# Antibody variants against a Synechococcus ribonuclease P protein

A glutamate flanked by small residues, in a loop rich in proline and glycine, is the most distinctive feature of this site on the ribonuclease P protein component from Synechococcus sp. The binder is an antibody Fv. All structures, and all verdicts on whether a swap helps, harms or leaves binding alone, are computed rather than measured.

Target sequence: MLPAPYRLRDRRAFQALYQAGQRRSGAGLILLFQPMPAGCEGIPSQVGLVIGKKVSKSAVKRNRLRRRLREILRPLCPNLKPGYRLLLISKPNLLTYKWPELQAEVHRLLQKADLLVSPSPDPEPS

Starting Fv: VH: QVQLVQSGAEVKKPGASVKVSCKASGYTFTYSAIHWVRQAPGQGLEWMGYIDTRFGTAKYAQNFQDRVTMTRDTSISTAYMELSRLRSDDTAVYYCARLELIDSDEIRIYWGQGTTVTVSS VL: DIVMSQSPSSLSASVGDRVTITCKSSQSLFYSVNGEYALAWYQQKPGKSPKLLIYWASRLQSGVPDRFSGSGSGTDFTLTISSLQPEDFATYYCQQLDGGRTFGQGTKLEIK

Structure prediction before any mutation:
Amino acid sequence: MLPAPYRLRDRRAFQALYQAGQRRSGAGLILLFQPMPAGCEGIPSQVGLVIGKKVSKSAVKRNRLRRRLREILRPLCPNLKPGYRLLLISKPNLLTYKWPELQAEVHRLLQKADLLVSPSPDPEPS
Amino acid sequence: QVQLVQSGAEVKKPGASVKVSCKASGYTFTYSAIHWVRQAPGQGLEWMGYIDTRFGTAKYAQNFQDRVTMTRDTSISTAYMELSRLRSDDTAVYYCARLELIDSDEIRIYWGQGTTVTVSS
Amino acid sequence: DIVMSQSPSSLSASVGDRVTITCKSSQSLFYSVNGEYALAWYQQKPGKSPKLLIYWASRLQSGVPDRFSGSGSGTDFTLTISSLQPEDFATYYCQQLDGGRTFGQGTKLEIK
Repeated sequence: MLPAPYRLRDRRAFQALYQAGQRRSGAGLILLFQPMPAGCEGIPSQVGLVIGKKVSKSAVKRNRLRRRLREILRPLCPNLKPGYRLLLISKPNLLTYKWPELQAEVHRLLQKADLLVSPSPDPEPS
Repeated sequence: QVQLVQSGAEVKKPGASVKVSCKASGYTFTYSAIHWVRQAPGQGLEWMGYIDTRFGTAKYAQNFQDRVTMTRDTSISTAYMELSRLRSDDTAVYYCARLELIDSDEIRIYWGQGTTVTVSS
Repeated sequence: DIVMSQSPSSLSASVGDRVTITCKSSQSLFYSVNGEYALAWYQQKPGKSPKLLIYWASRLQSGVPDRFSGSGSGTDFTLTISSLQPEDFATYYCQQLDGGRTFGQGTKLEIK
């Protein structure tokens, strides 16, 4: 599981992303993203995963892919641009990706959407 | 229980600087920005800016852009607001505030107790 | 920064009255992400920090009595108190949430 502040779990937020989210497509993933509601500056971005039965009828295979995507996302979440909601939607061919390809696909989409930033070090007080 | 505890009252002379602290507890400090709002005696609320506590980047209100610096120390969960070149009309109560988004659609705001800054000759 | 203008600056009213306070922004506060307007209303009593009443123009904050309501669109917004109670005598502020988070200058509501 991703840490709670990074999890997108609200059905209404999923609906809004499908209806009006910005889209970036890759070979194995689709990224939907949009800003959080007004006033939410500095709140960590939330990420959801969609792995439908069209990807695999096997729940075991879908759950494995979900775990692999979470492990890739876990170190990236602290570096996501704050104040966004993101949804990663798997295409069927993602099941065949080896770990390096899966990792690169996720990173490429987040880069393409300009959603990756690095935290600044704490400024020294005088 | 979310708390924002601010440093104590300050008396300053014109031309000096003041640095107000805001210590957060009851939540993960890097998960919300800290906003600063002031209120002069008998006057309205004035938004000064916010700091993104995770990235350390700040956005300032236009009126304060050249005199305010907002910083934070994540190791002690504390945000700071420094206002320089103080004038008598900077006399005010200074508040820090944190916004929380609950679920997808419920906002809550937590306020510090306020810090009185008096600028007099 | 977006300029917020409130009217009236002060208002005298009696318990039981219907009160309307207006707020106008220098540009549209429409926030297309959720189809709502980026506006909040606050109540402040002397010596206290502000209390959020309404957010996104019309959403009532949890724990706020339903005699408070918010409405409006584009650049023009209203806060309505349907039947004024003794605890409602306070100063009310609007705030834009779109960028810069500027406040209106406030409306002082006094007992007549």

Numbering runs sequentially along each chain and follows no antibody scheme. In the starting model, the glutamate is target Glu41, and loops from both antibody chains gather around target residues Gln34 to Pro44. CDR-H2 also reaches a second target patch around Pro78, Pro82 and Val117. Each trial modifies the incumbent, the best design so far, and is compared with it.

## Trial 1: heavy-chain Arg54→Leu/Asp105→Tyr

The computed verdict on Arg54→Leu/Asp105→Tyr is a large loss. In the incumbent, heavy-chain Arg54 hydrogen-bonds to the backbone of target Pro78, and heavy-chain Asp105 forms a salt bridge with target Arg12. Neither replacement can reproduce its predecessor's bond, but the variant has no reliable pose and the blame cannot be divided.

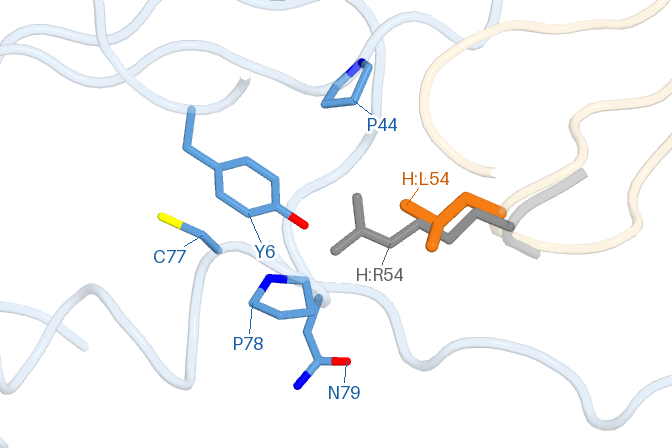
Heavy-chain Arg54→Leu is overlaid on the earlier pose, with the old side chain gray, the new one orange, and target Tyr6, Pro44, Cys77, Pro78 and Asn79 blue. These views use one predicted model apiece and draw its polar contacts as dashes; the text follows the consensus of the predictions, so the two can differ.

## Trial 2: light-chain Arg101→Phe

The Arg101→Phe variant is one to drop, with far worse predicted binding. The arginine, in CDR-L3, pairs with target Glu41, and with phenylalanine the model cannot place the antibody reliably. Facing that carboxylate with a nonpolar ring is the likely cost.

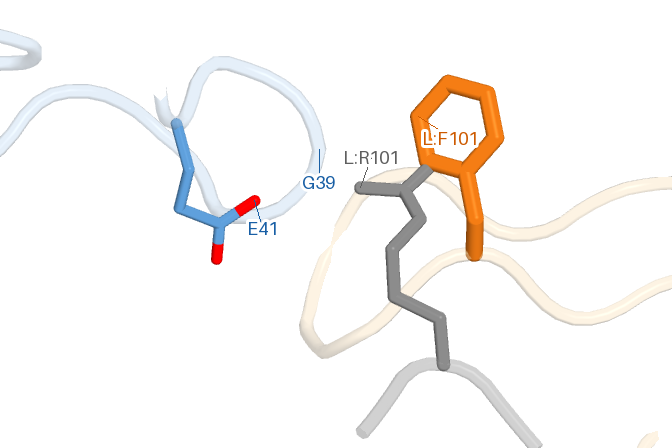
Light-chain Arg101→Phe is shown with target Gly39 and Glu41.

## Trial 3: heavy-chain Tyr50→Arg

Versus the incumbent, Tyr50→Arg is predicted to bind about equally well. The CDR-H2 tyrosine rests against target Glu41, and arginine keeps that contact while adding a salt bridge. Because light-chain Arg101 already pairs with this glutamate, another positive charge may add little. The starting design stays.

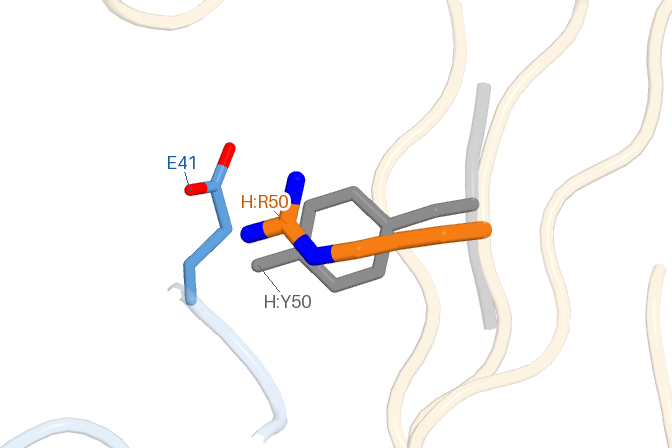
Heavy-chain Tyr50→Arg is shown beside target Glu41.

## Trial 4: heavy-chain Ile109→Leu

The Ile109→Leu variant probably binds about equally, by the model's estimate. Neither isomer makes lasting contact with the target from this CDR-H3 position, which fits the result. The swap is not kept.

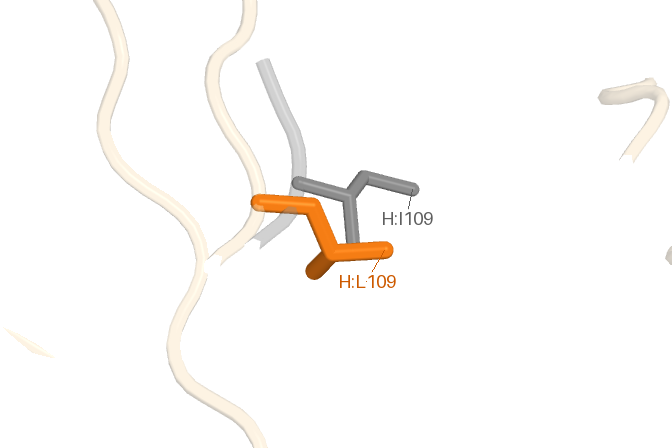
Heavy-chain Ile109→Leu has no target residue near enough to draw.

## Trial 5: heavy-chain Phe55→His

With Phe55→His, predicted binding appears enhanced. The CDR-H2 phenylalanine lies against target Pro82 and Val117 to Pro119, and its backbone bonds to target Ser120. Of these, histidine retains only Val117, but it hydrogen-bonds to the backbone of target Pro78, a bond that heavy-chain Arg54 gives up.

A smaller ring that can donate a hydrogen bond seems to suit this patch. Changes farther away may also count: heavy-chain Ala33 meets target Gly42, while heavy-chain Ser104 loses a hydrogen bond to target Asp10. This variant becomes the incumbent.

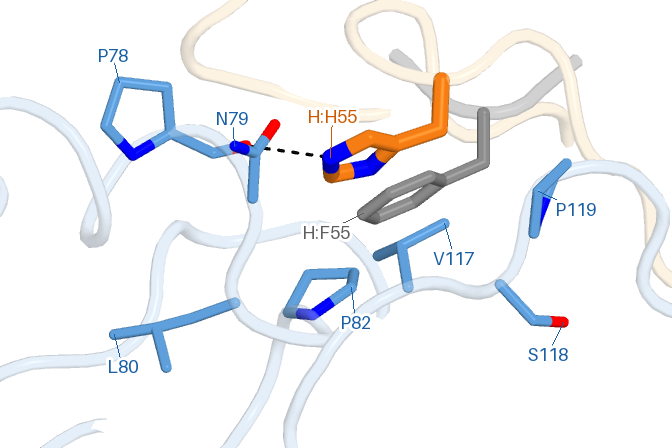
Heavy-chain Phe55→His is shown among target Pro78, Asn79, Leu80, Pro82 and Val117 to Pro119.

## Trial 6: heavy-chain Ala58→Pro

The computed effect of Ala58→Pro on binding is essentially null. Neither residue steadily engages the target, and CDR-H2 apparently tolerates the stiffer backbone. Alanine stays.

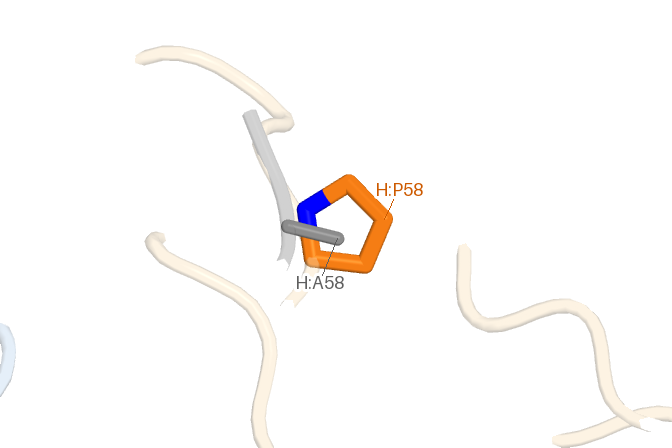
Heavy-chain Ala58→Pro is shown with no target residue in drawing range.

## Trial 7: heavy-chain Asp52→Glu/His55→Phe

For Asp52→Glu/His55→Phe, the predicted verdict is a loss. Heavy-chain Asp52 only grazes target Pro82, whereas the longer glutamate presses against both it and target Gly42. The restored phenylalanine touches target Asn79, Pro82 and Val117, and the hydrogen bond to target Pro78 returns to heavy-chain Arg54. The result agrees with trial 5 in favoring histidine, though the glutamate may share responsibility.

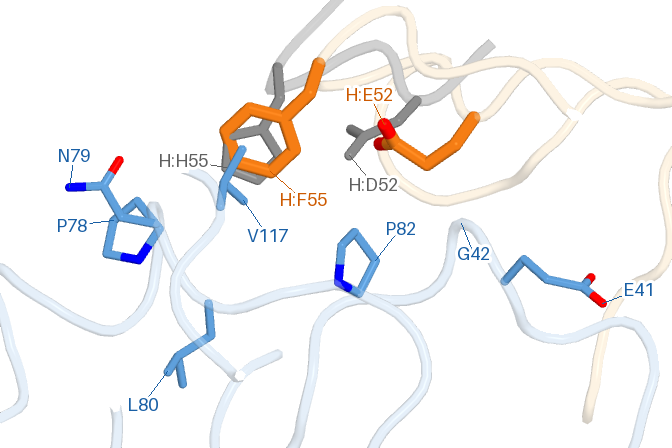
Heavy-chain Asp52→Glu/His55→Phe is shown with target Glu41, Gly42, Pro78 to Leu80, Pro82 and Val117.

## Trial 8: heavy-chain Ile102→Ser/light-chain Arg101→His

The Ile102→Ser/Arg101→His variant is a keeper, predicted to bind better. Light-chain His101 replaces the salt bridge to target Glu41 with a hydrogen bond and settles against target Gly39. Read alongside trial 2, this suggests that the glutamate needs a polar partner, though not necessarily a charged one.

Heavy-chain position 102 has no persistent target contact before or after, but its CDR-H3 neighbors gain some: Leu101 reaches target Pro37, and Asp105 forms a salt bridge with target Arg85. Either swap could be behind the improvement, and both are carried forward.

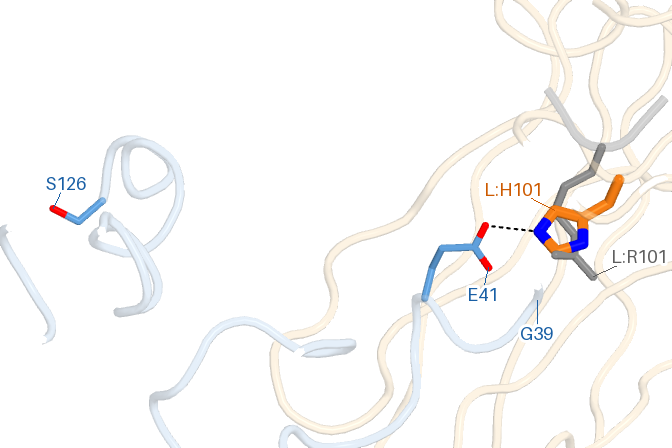
Light-chain Arg101→His is shown with target Gly39, Glu41 and Ser126.

## Trial 9: heavy-chain Ala58→Pro/light-chain Val33→Pro

Against the incumbent, Ala58→Pro/Val33→Pro is expected to bind about as well. Heavy-chain position 58 again stays clear of the target. In CDR-L1, proline preserves valine's contact with target Pro35 but lets go of target Gln34, apparently at little cost. Neither swap is adopted.

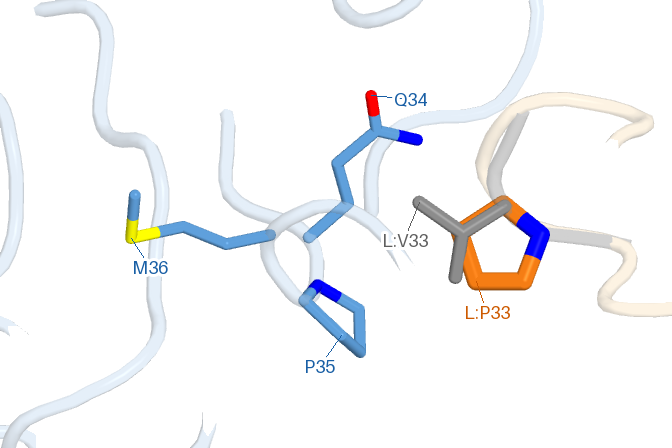
Light-chain Val33→Pro is shown beside target Gln34, Pro35 and Met36.

## Trial 10: light-chain Leu97→Tyr

The Leu97→Tyr variant probably binds far worse, according to the model. The CDR-L3 leucine sits against target Ala38, while tyrosine meets target Gly39 instead and the pose shifts. Light-chain Trp56 loses its hydrogen bond to the target Ala38 backbone, and light-chain Val33 leaves target Pro35. The ring may simply be too large for this space.

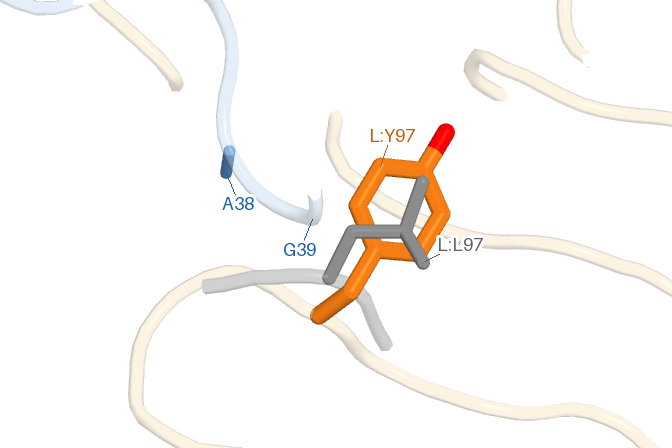
Light-chain Leu97→Tyr is shown with target Ala38 and Gly39.

## Trial 11: heavy-chain Leu101→Ile

With Leu101→Ile, modelled binding appears greatly diminished. Leucine contacts target Pro37 and Cys40. Isoleucine keeps Cys40, trades Pro37 for target Ile43, and bonds through its backbone to target Gln46. Neighboring CDR-H3 residues also find new partners, while contacts with target Pro35 and Pro82 disappear elsewhere. Branching closer to the backbone may rearrange the loop at a cost that the new contacts do not repay.

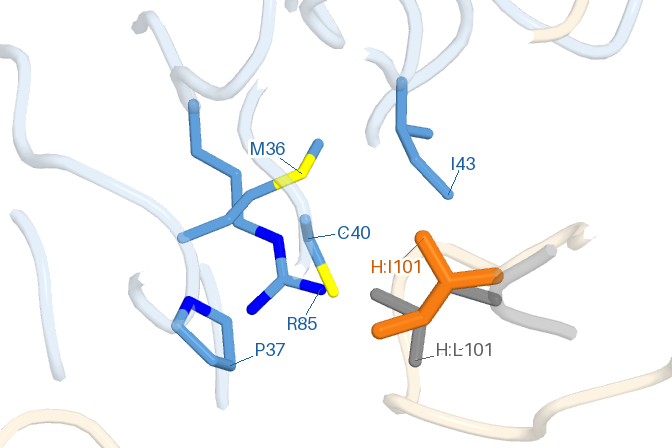
Heavy-chain Leu101→Ile is shown among target Met36, Pro37, Cys40, Ile43 and Arg85.

## Trial 12: light-chain Ala38→Leu

The predicted effect of Ala38→Leu is strongly unfavorable. This CDR-L1 alanine just brushes the target's own Ala38, and the leucine variant yields no dependable pose. Crowding is plausible, although there are no new contacts to confirm it.

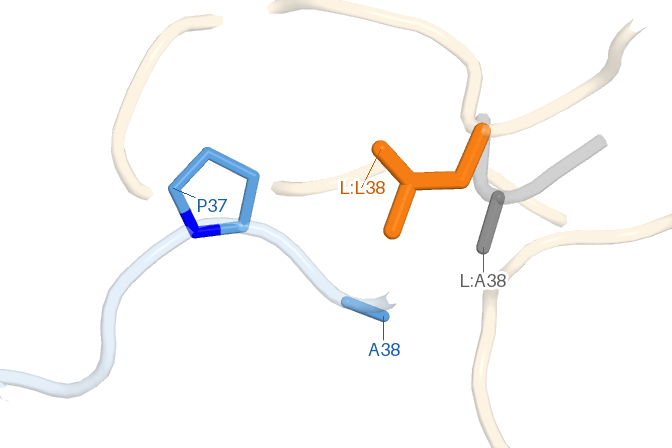
Light-chain Ala38→Leu is shown with target Pro37 and Ala38.

## Trial 13: heavy-chain Tyr50→Asp/light-chain Val33→Thr

Tyr50→Asp/Val33→Thr comes out as a large computed loss. Heavy-chain Tyr50 lies along target Glu41 and Gly42, whereas aspartate puts a negative charge beside the glutamate, which also loses its bond to light-chain His101. Light-chain Thr33 retains target Gln34 but not Pro35. Repulsion is the likelier cause, given that arginine is tolerated in trial 3, but neither swap is tested alone.

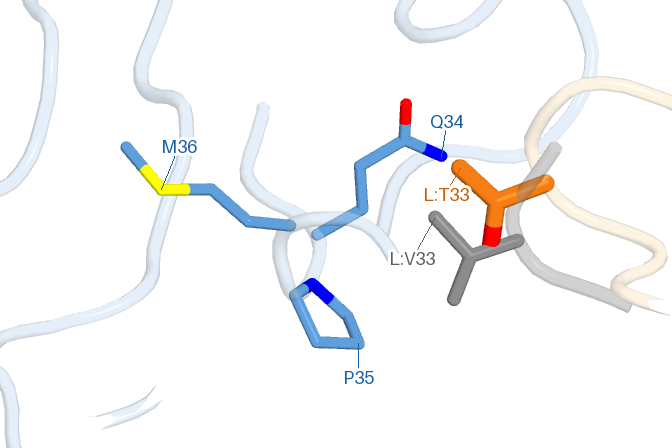
Light-chain Val33→Thr is shown beside target Gln34, Pro35 and Met36.

## Trial 14: heavy-chain Thr30→Gly/Leu101→Val

The Thr30→Gly/Leu101→Val variant is dropped, as it is predicted to bind far worse. Glycine removes a marginal CDR-H1 contact with target Pro44. Valine behaves much like isoleucine in trial 11: it leaves target Pro37 and picks up target Ile43 and Gln46, here with Met36 too. Contacts with target Pro35 and Pro82 again vanish elsewhere. The repetition points to β-branching, although the glycine may contribute.

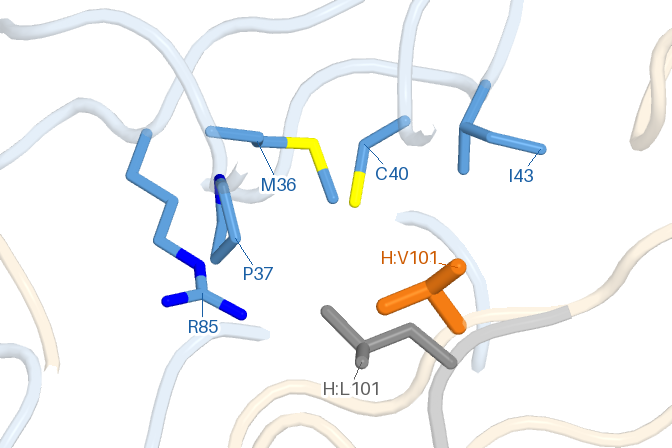
Heavy-chain Leu101→Val is shown among target Met36, Pro37, Cys40, Ile43 and Arg85.

## Trial 15: heavy-chain Tyr31→Ile/light-chain Trp56→Tyr

Compared with the incumbent, Tyr31→Ile/Trp56→Tyr is predicted to bind far worse. The local contacts do not explain this. In CDR-H1, isoleucine keeps target Pro5 and adds Pro44. In CDR-L2, tyrosine preserves the contact with target Pro37 and the bond to the target Ala38 backbone. Elsewhere the heavy chain loses contacts with target Gly42 and Pro82, which hints at altered seating without singling out either swap.

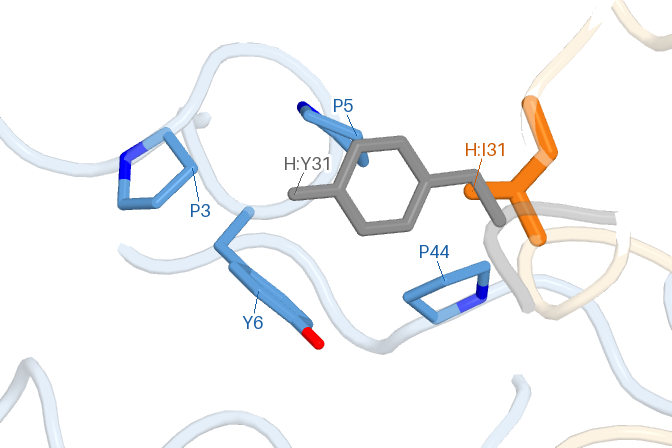
Heavy-chain Tyr31→Ile is shown with target Pro3, Pro5, Tyr6 and Pro44.

## Heavy-chain Phe55→His/Ile102→Ser with light-chain Arg101→His

The best design of the series is the trial 8 variant, which carries these three swaps. Its predicted binding is far better than that of the starting Fv, and its interface is modelled with moderate confidence.

Final Fv: VH: QVQLVQSGAEVKKPGASVKVSCKASGYTFTYSAIHWVRQAPGQGLEWMGYIDTRHGTAKYAQNFQDRVTMTRDTSISTAYMELSRLRSDDTAVYYCARLELSDSDEIRIYWGQGTTVTVSS VL: DIVMSQSPSSLSASVGDRVTITCKSSQSLFYSVNGEYALAWYQQKPGKSPKLLIYWASRLQSGVPDRFSGSGSGTDFTLTISSLQPEDFATYYCQQLDGGHTFGQGTKLEIK

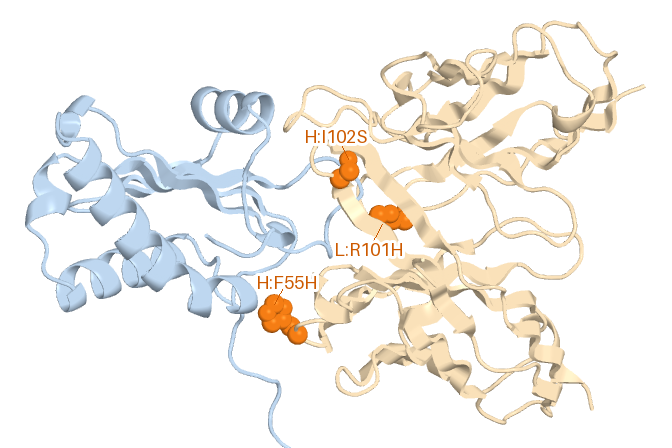
The whole final complex shows the target in pale blue and the Fv in pale orange, with side chains that differ from the start as orange spheres.

## What this target wants from a binder

The predictions favor a close fit around the target loop from Pro37 to Gly42. Leucine suits both heavy-chain 101 and light-chain 97, and a small residue suits light-chain 38. Light-chain Tyr31 and Trp56 supply rings that cover target Pro37 and hydrogen-bond to the nearby backbone, though their individual worth is untested.

At target Glu41, the favored arrangement is a hydrogen-bond donor at light-chain 101, with tyrosine or arginine at heavy-chain 50. The best design uses histidine as that donor, together with serine at heavy-chain 102. At the target Pro78 patch, histidine is preferred to phenylalanine at heavy-chain 55.

The models argue against β-branching at heavy-chain 101, extra bulk near target Ala38, and a nonpolar ring at light-chain 101. An acid beside target Glu41 is probably also best avoided. Heavy-chain Tyr31, Arg54 and Asp105 and light-chain Trp56 are safest retained, although the evidence comes only from paired swaps. Throughout, an added contact does not by itself bring better predicted binding, and preserving the fit around the loop appears to matter more.